# Substitutions in a nanobody against a DUF736 protein

The surface this nanobody covered was a patch of strands and adjoining loops on a DUF736 domain-containing protein from Hyphomicrobiales, with charged and hydrophobic side chains both on offer. Every structure and binding effect here was predicted rather than measured, and may be mistaken.

The target sequence: MASTLATLSRTENGFRGTLSTLTIKAPIAVLENRTKKDGSDEPDFRVIATKNGFEVGAAWTRTTKTSGKEYISVSLTAPEFGKIFANIAQAPGGKEDEYVMIWNPGEN

The starting nanobody: QLQLVESGGGLVQAGGSMRLSCAASRNIRHYTVGWHRQAPGKQRELVAKIHRTTPYYADSVKGRFTISRDNTKNTVYLQMNSLKVEDTAVYYCAATRSLSREYYWGQGTQVTVSS

This is the structural model for those sequences.
Amino acid sequence: MASTLATLSRTENGFRGTLSTLTIKAPIAVLENRTKKDGSDEPDFRVIATKNGFEVGAAWTRTTKTSGKEYISVSLTAPEFGKIFANIAQAPGGKEDEYVMIWNPGEN
Amino acid sequence: QLQLVESGGGLVQAGGSMRLSCAASRNIRHYTVGWHRQAPGKQRELVAKIHRTTPYYADSVKGRFTISRDNTKNTVYLQMNSLKVEDTAVYYCAATRSLSREYYWGQGTQVTVSS
């Protein structure tokens, strides 16, 4: 069963939205790592809680081999929930510039 | 504003090779950059794209075309080998940020493959 952890909007520097779980409601930014060097293991994005600057996660752009579709793989880590994995994708319903962060428990 | 300029197109015989270049006006390291083509009367189609070091190729060009990038020159290349008449098209360079639908496009360069 998939759960939406955040509804996101595109910004100049990445994405923004609100991380919403059973017990958490926190504004976040998903910020492009524009200084990443070629061949580096650094993430393509860092996920920041905007109220206090806590780095809650990291993300990488991936491309499927079979169709060439891009997705963003996300790793979130915080004392409140440990470590979880999610993906950022276009929001269902066809609205441009709306994205979702989706958690699929049991897939990672 | 990102600007893209294609070069390297022209006339080539079937079976031949050609290399296209796409020069960017600034650092494109964090962009996905690709080549699309449009033959007369057809829709523009993706040919190849590259994000960082990971390429993707349309089935129609796999094994014949190679995309590469040189970030020190802000340039992306498309090496086209074993060219066929059906590869005749205007080739466009395109760049976009991850998951964005907003593309920066070049003006295109004509590739004509004669039999």
């Amino acid at each position: 069963m998939a759960s939406t952890l955040a509804t996101l909007s595109r910004t100049e520097n990445g994405f923004r939205g609100t991380l919403s779980t059973l017990t958490i409601k926190a504004p976040i930014a998903v910020l492009e790592n524009r200084t990443k060097k070629d061949g580096s293991d650094e993430p393509d994005f860092r996920v920041i809680a905007t109220k206090n600057g806590f780095e809650v996660g990291a993300a990488w752009t991936r491309t499927t081999k079979t169709s060439g579709k891009e997705y963003i793989s996300v790793s979130l880590t915080a004392p409140e929930f440990g470590k979880i994995f999610a993906n950022i994708a276009q929001a269902p319903g066809g609205k441009e510039d709306e994205y979702v962060m989706i958690w699929n428990p049991g897939e990672n | 504003q990102l600007q893209l300029v294609e070069s390297g197109g022209g006339l080539v015989q079937a079976g031949g090779s050609m290399r296209l270049s796409c020069a960017a006006s600034r650092n494109i390291r964090h962009y996905t950059v690709g080549w699309h083509r449009q033959a007369p009367g057809k829709q523009r189609e993706l040919v190849a794209k590259i994000h960082r070091t990971t390429p993707y190729y349309a089935d129609s060009v796999k094994g014949r075309f190679t995309i590469s990038r040189d970030n020190t020159k802000n340039t992306v290349y498309l090496q086209m080998n074993s060219l066929k008449v059906e590869d005749t098209a205007v080739y466009y360079c395109a760049a976009t940020r991850s998951l964005s639908r907003e593309y920066y496009w070049g003006q295109g360069t004509q590739v004509t493959v004669s039999s």

## Serine 98 to proline

The first mutant changed serine 98 to proline in the binder's CDR3, and computed binding held level. Proline lost the hydrogen bond to target Thr61 but still rested against it, and kept the backbone bond to Arg10. The hydroxyl therefore seemed dispensable. The starting design remained the incumbent, the best so far.

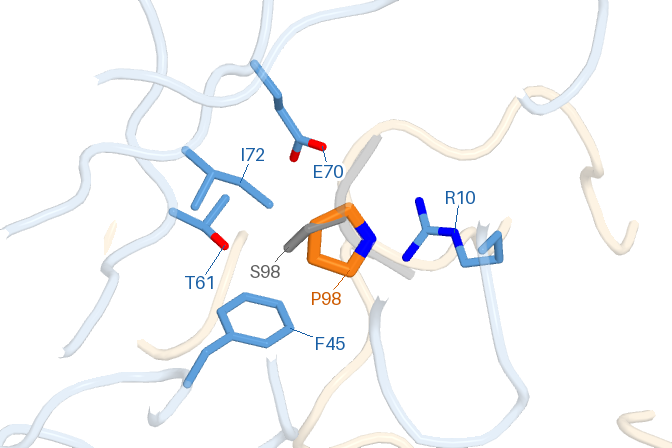
Serine 98 (gray) to proline (orange), with target residues including Arg10 and Thr61 in blue. Here and below, any dashes link polar atoms that lie close in one sampled model; the description keeps to bonds found in a majority of the models.

## Arginine 97 to lysine

Next door, arginine 97 to lysine left the modelled interface about as good, so the incumbent stayed. Lysine preserved the salt bridge to target Glu32 and the hydrogen bond to the Glu12 backbone, losing the one to Thr11. Elsewhere, the binder picked up contacts with target Thr63 and Gln90. One long, positive side chain apparently could replace another.

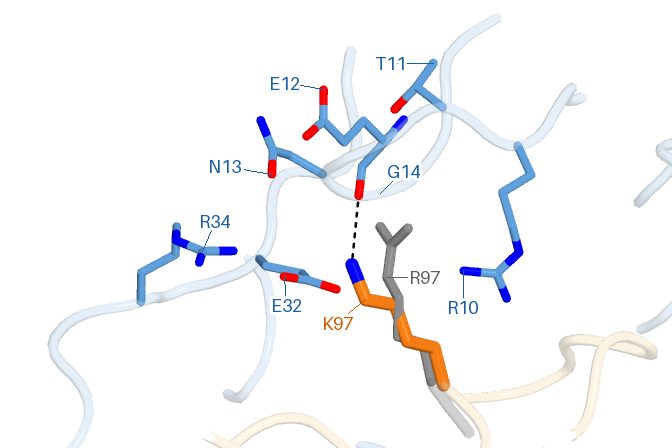
Arginine 97 to lysine, near target Thr11, Glu12 and Glu32.

## Arginine 97 to asparagine

With arginine 97 to asparagine, computed binding went down sharply. No reliable bound arrangement emerged, so I could only infer the cause: short, neutral asparagine lacked the reach and charge that arginine and lysine had offered target Glu32.

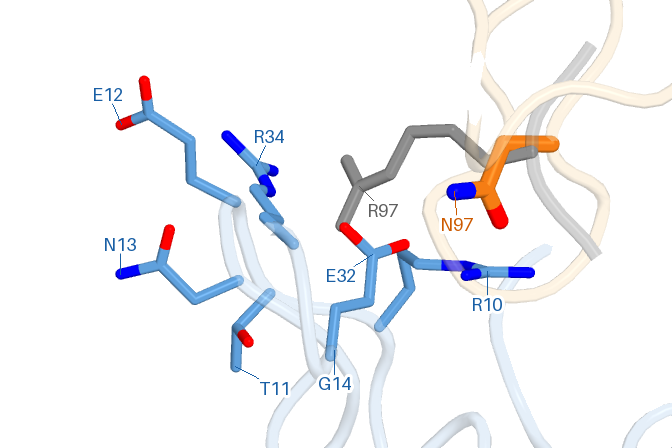
Arginine 97 to asparagine, overlaid on the earlier design's pose, near target Glu12 and Glu32.

## Lysine 49 to tyrosine

In CDR2, changing lysine 49 to tyrosine made the modelled interface deteriorate badly. Lysine had lain against target Gly68 and hydrogen-bonded to its backbone. The mutant could not be placed with confidence; perhaps a rigid ring could not reproduce that close approach.

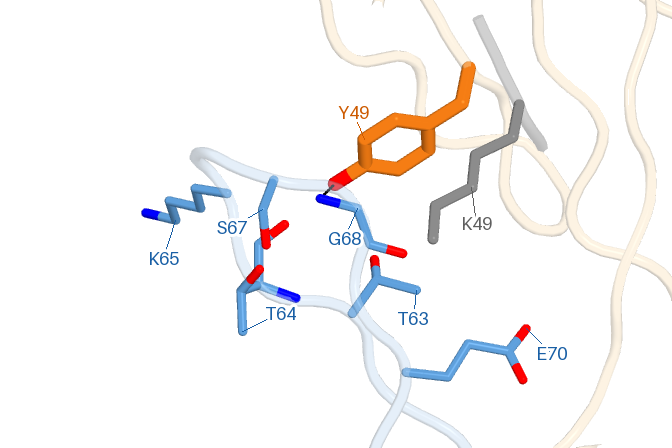
Lysine 49 to tyrosine, beside target Ser67, Gly68 and Glu70.

## Lysine 49 to arginine

Lysine 49 to arginine also sent computed binding far down, leaving no dependable pose. Positive charge alone was evidently insufficient. Both substitutions suggested that the backbone of target Gly68 suited lysine's compact tip better than a broad, flat group.

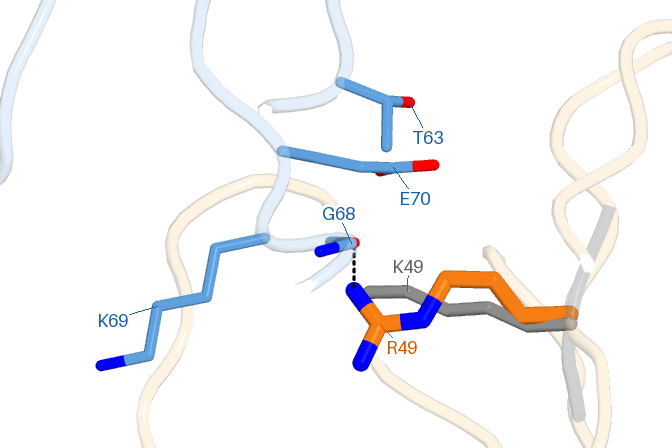
Lysine 49 to arginine, beside target Gly68, Lys69 and Glu70.

## Arginine 97 to tyrosine

Back in CDR3, arginine 97 to tyrosine brought a steep fall in computed binding. The nanobody's placement became uncertain. Tyrosine could not replace the salt bridge to target Glu32, and its bulk apparently did not compensate.

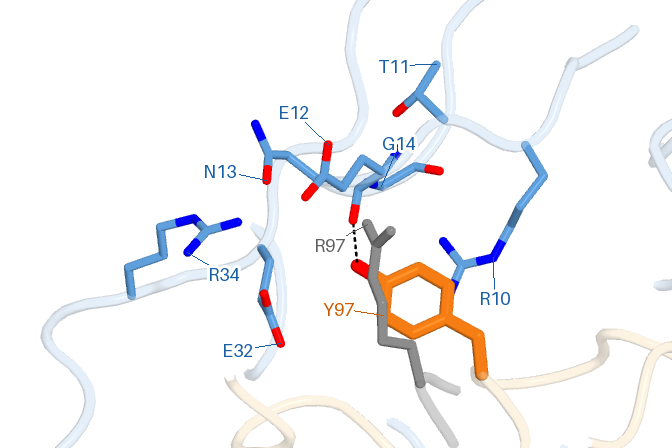
Arginine 97 to tyrosine, near target Arg10, Glu32 and Arg34.

## Tyrosine 56 to phenylalanine

With tyrosine 56 to phenylalanine in CDR2, the modelled interface improved, and this mutant became the incumbent. The ring still lay against target Ser67 and Gly68 and now also met Lys65. Removing the hydroxyl may have let it settle against this loop without the cost of burying a polar group.

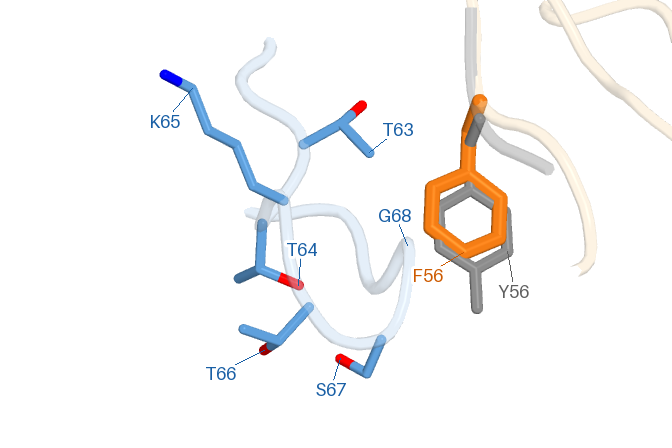
Tyrosine 56 to phenylalanine, beside target Lys65, Ser67 and Gly68.

## Serine 100 to phenylalanine

Changing serine 100 to phenylalanine in CDR3 drove computed binding far below the new incumbent's. Serine had only grazed target Arg10 and Tyr99. The mutant gave no trustworthy pose, but a large ring might have crowded the neighboring contacts.

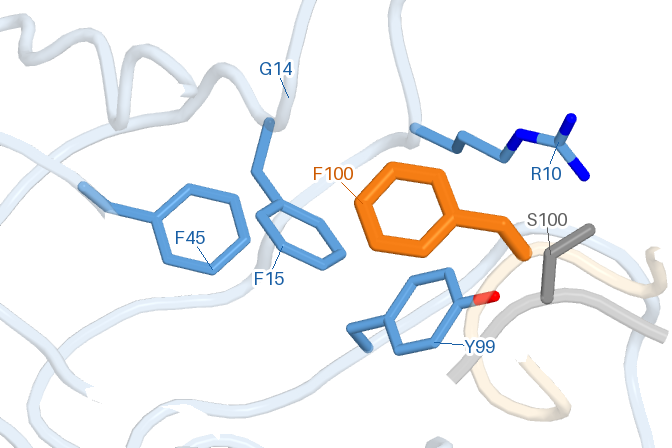
Serine 100 to phenylalanine, near target Arg10, Phe15 and Tyr99.

## Threonine 32 to arginine

After threonine 32 to arginine in CDR1, the modelled interface deteriorated severely. Threonine had nestled against target Glu70 and hydrogen-bonded to it. Although arginine offered a complementary charge, no convincing complex emerged, possibly because the space fitted only a short side chain.

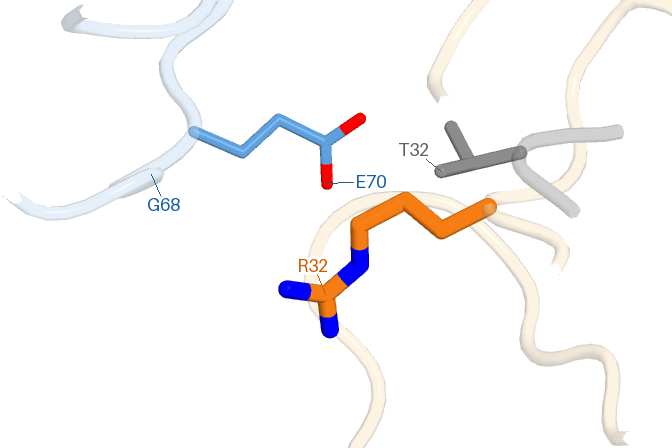
Threonine 32 to arginine, near target Gly68 and Glu70.

## Serine 98 to arginine

Computed binding dropped heavily on changing serine 98 to arginine. In the incumbent, serine sat against target Thr61 and Ile72, whereas the mutant had no reliable placement. A site that had accepted compact proline probably could not house a long, charged side chain.

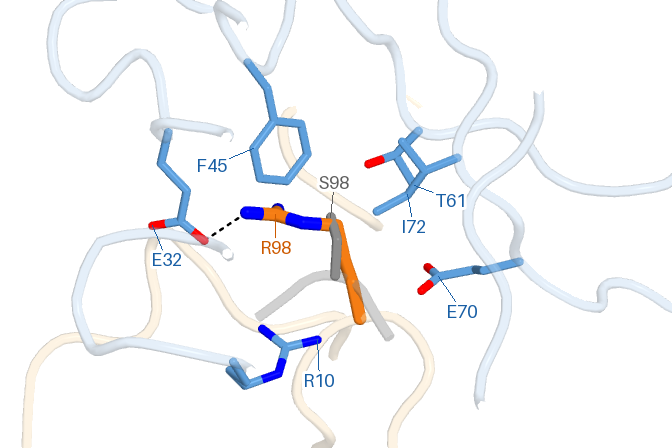
Serine 98 to arginine, near target Phe45, Thr61 and Ile72.

## Tyrosine 31 to leucine

Tyrosine 31 to leucine, in CDR1, raised computed binding and joined Phe56 in the incumbent. Neither side chain touched the target consistently, so the contacts did not explain the gain.

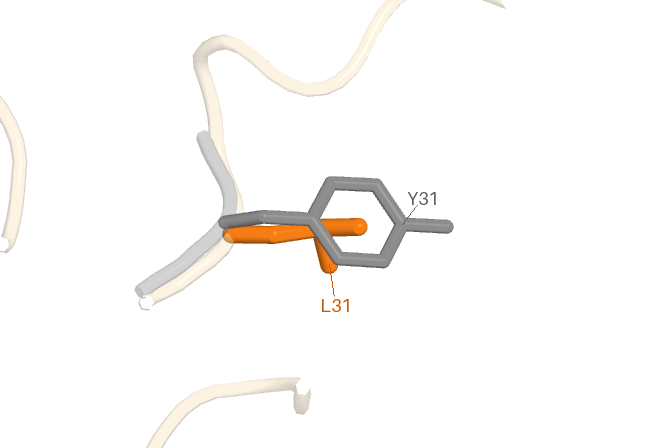
Tyrosine 31 to leucine, with no target residue close enough to draw.

## Arginine 97 to tyrosine, alongside Leu31 and Phe56

Arginine 97 to tyrosine came up again in this background, and the modelled interface deteriorated greatly. Here arginine had leaned on target Arg10, despite their like charges, and hydrogen-bonded to the Thr11 backbone. Tyrosine merely brushed Arg10, Glu32, Arg34 and Glu70. This incumbent showed no salt bridge to Glu32, so that bridge alone seemed unlikely to explain the preference for a long, flexible, positive residue.

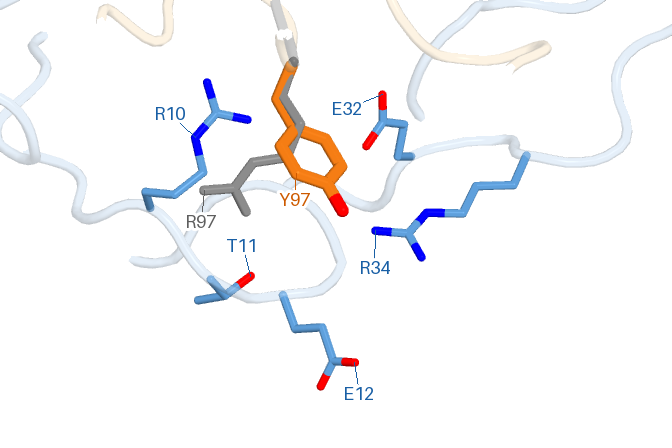
Arginine 97 to tyrosine, near target Arg10, Thr11 and Glu32.

## Arginine 29 to glycine

Computed binding went up with arginine 29 to glycine in CDR1, and the substitution was carried forward. Arg29 had formed a salt bridge with target Asp38 at the start, but by now only skimmed Arg34 and Lys36. Glycine itself scarcely reached Asp38.

The larger change was at binder Arg52, which gained packing and a salt bridge with Asp38 and exchanged a hydrogen bond to the target's Asn33 backbone for one to that of Lys36. Removing a competing positive side chain, or loosening CDR1, may have helped it settle there.

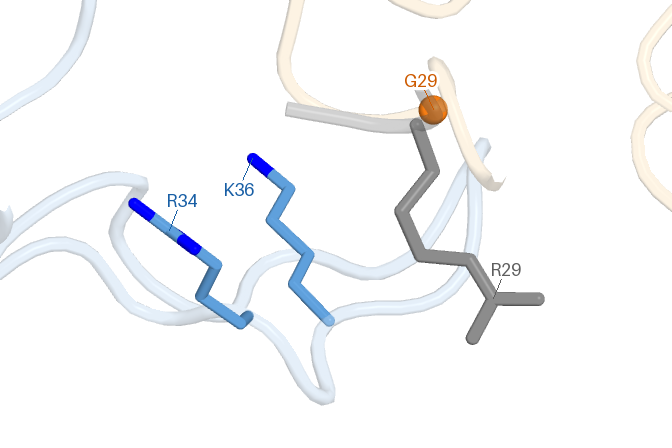
Arginine 29 to glycine, near target Arg34 and Lys36.

## Leucine 99 to isoleucine

Leucine 99 to isoleucine in CDR3 made no appreciable difference to computed binding, and leucine stayed. Both isomers fitted against target Glu70, Tyr71, Ile72, Ile88, Ala89 and Tyr99. Isoleucine added contact with Phe15 and a backbone hydrogen bond to Gln90, but this largely hydrophobic patch seemed equally well served by either shape.

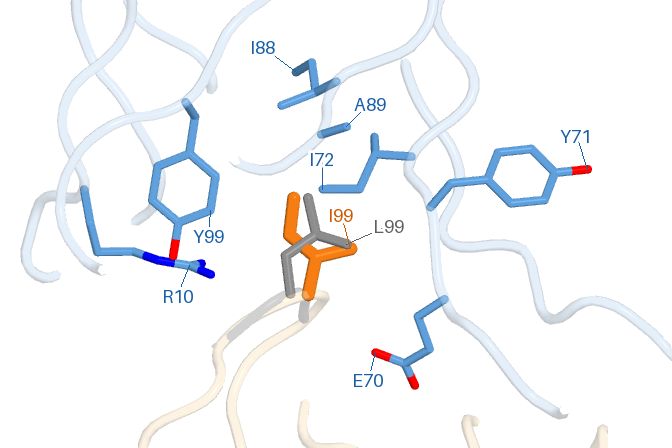
Leucine 99 to isoleucine, among target Ile72, Ile88 and Tyr99.

## Serine 98 to aspartate

The modelled interface deteriorated with serine 98 to aspartate. Hydrogen bonds to target Arg10 and Thr61 survived, but contact with Ile72 disappeared and the new carboxylate sat close to Glu70. Repulsion plausibly outweighed the gains elsewhere, which included a salt bridge from binder Arg97 to target Glu32.

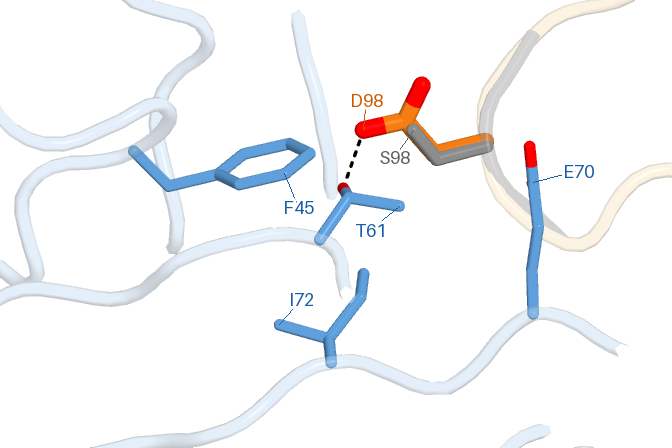
Serine 98 to aspartate, near target Thr61, Glu70 and Ile72.

## Arginine 52 to phenylalanine

Changing arginine 52 to phenylalanine in CDR2 took computed binding down a long way. The ring touched target Lys36 and Asp44, but the salt bridges to Asp38 and Asp44 and the hydrogen bond to the Lys36 backbone were gone. New links from binder His51 to target Asp44 and binder Arg69 to target Asp38 apparently could not replace one arginine engaging both acids.

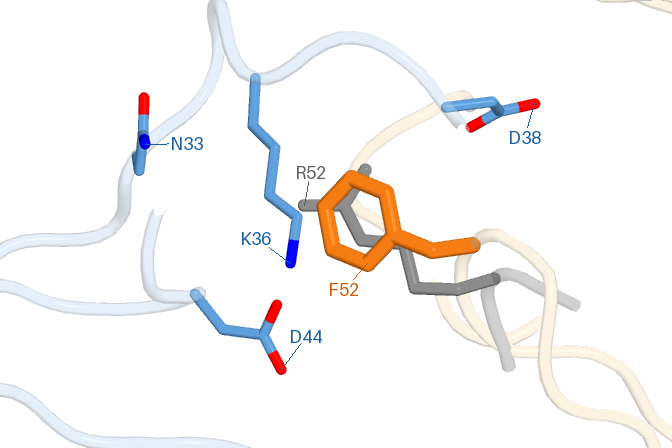
Arginine 52 to phenylalanine, near target Lys36, Asp38 and Asp44.

## The design with Gly29, Leu31 and Phe56

The best design overall combined tyrosine 56 to phenylalanine, tyrosine 31 to leucine and arginine 29 to glycine. Its computed binding stood far above the start's, and its interface was predicted with confidence.

Its sequence: QLQLVESGGGLVQAGGSMRLSCAASRNIGHLTVGWHRQAPGKQRELVAKIHRTTPFYADSVKGRFTISRDNTKNTVYLQMNSLKVEDTAVYYCAATRSLSREYYWGQGTQVTVSS

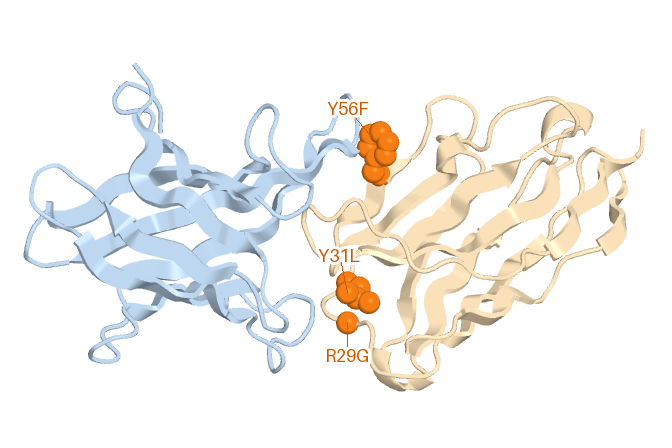
The whole complex, with the target pale blue, the binder pale orange and the side chains that differ from the start as orange spheres.

What, then, did this target want from a binder? In CDR2, the predictions favored Arg52 engaging target Asp38 and Asp44, with Lys49 and Phe56 against the target's Gly68 region. In CDR3, they favored arginine or lysine at 97, a compact, uncharged residue at 98, and leucine or isoleucine at 99 for the hydrophobic patch. In CDR1, they favored short, polar Thr32 beside target Glu70, along with Gly29 and Leu31, which made little direct contact.

The predictions argued against aromatic rings at binder positions 49, 52, 97 and 100, asparagine at 97, aspartate at 98, and arginine at 32, 49 or 98, even where a nearby acid made a positive charge look attractive.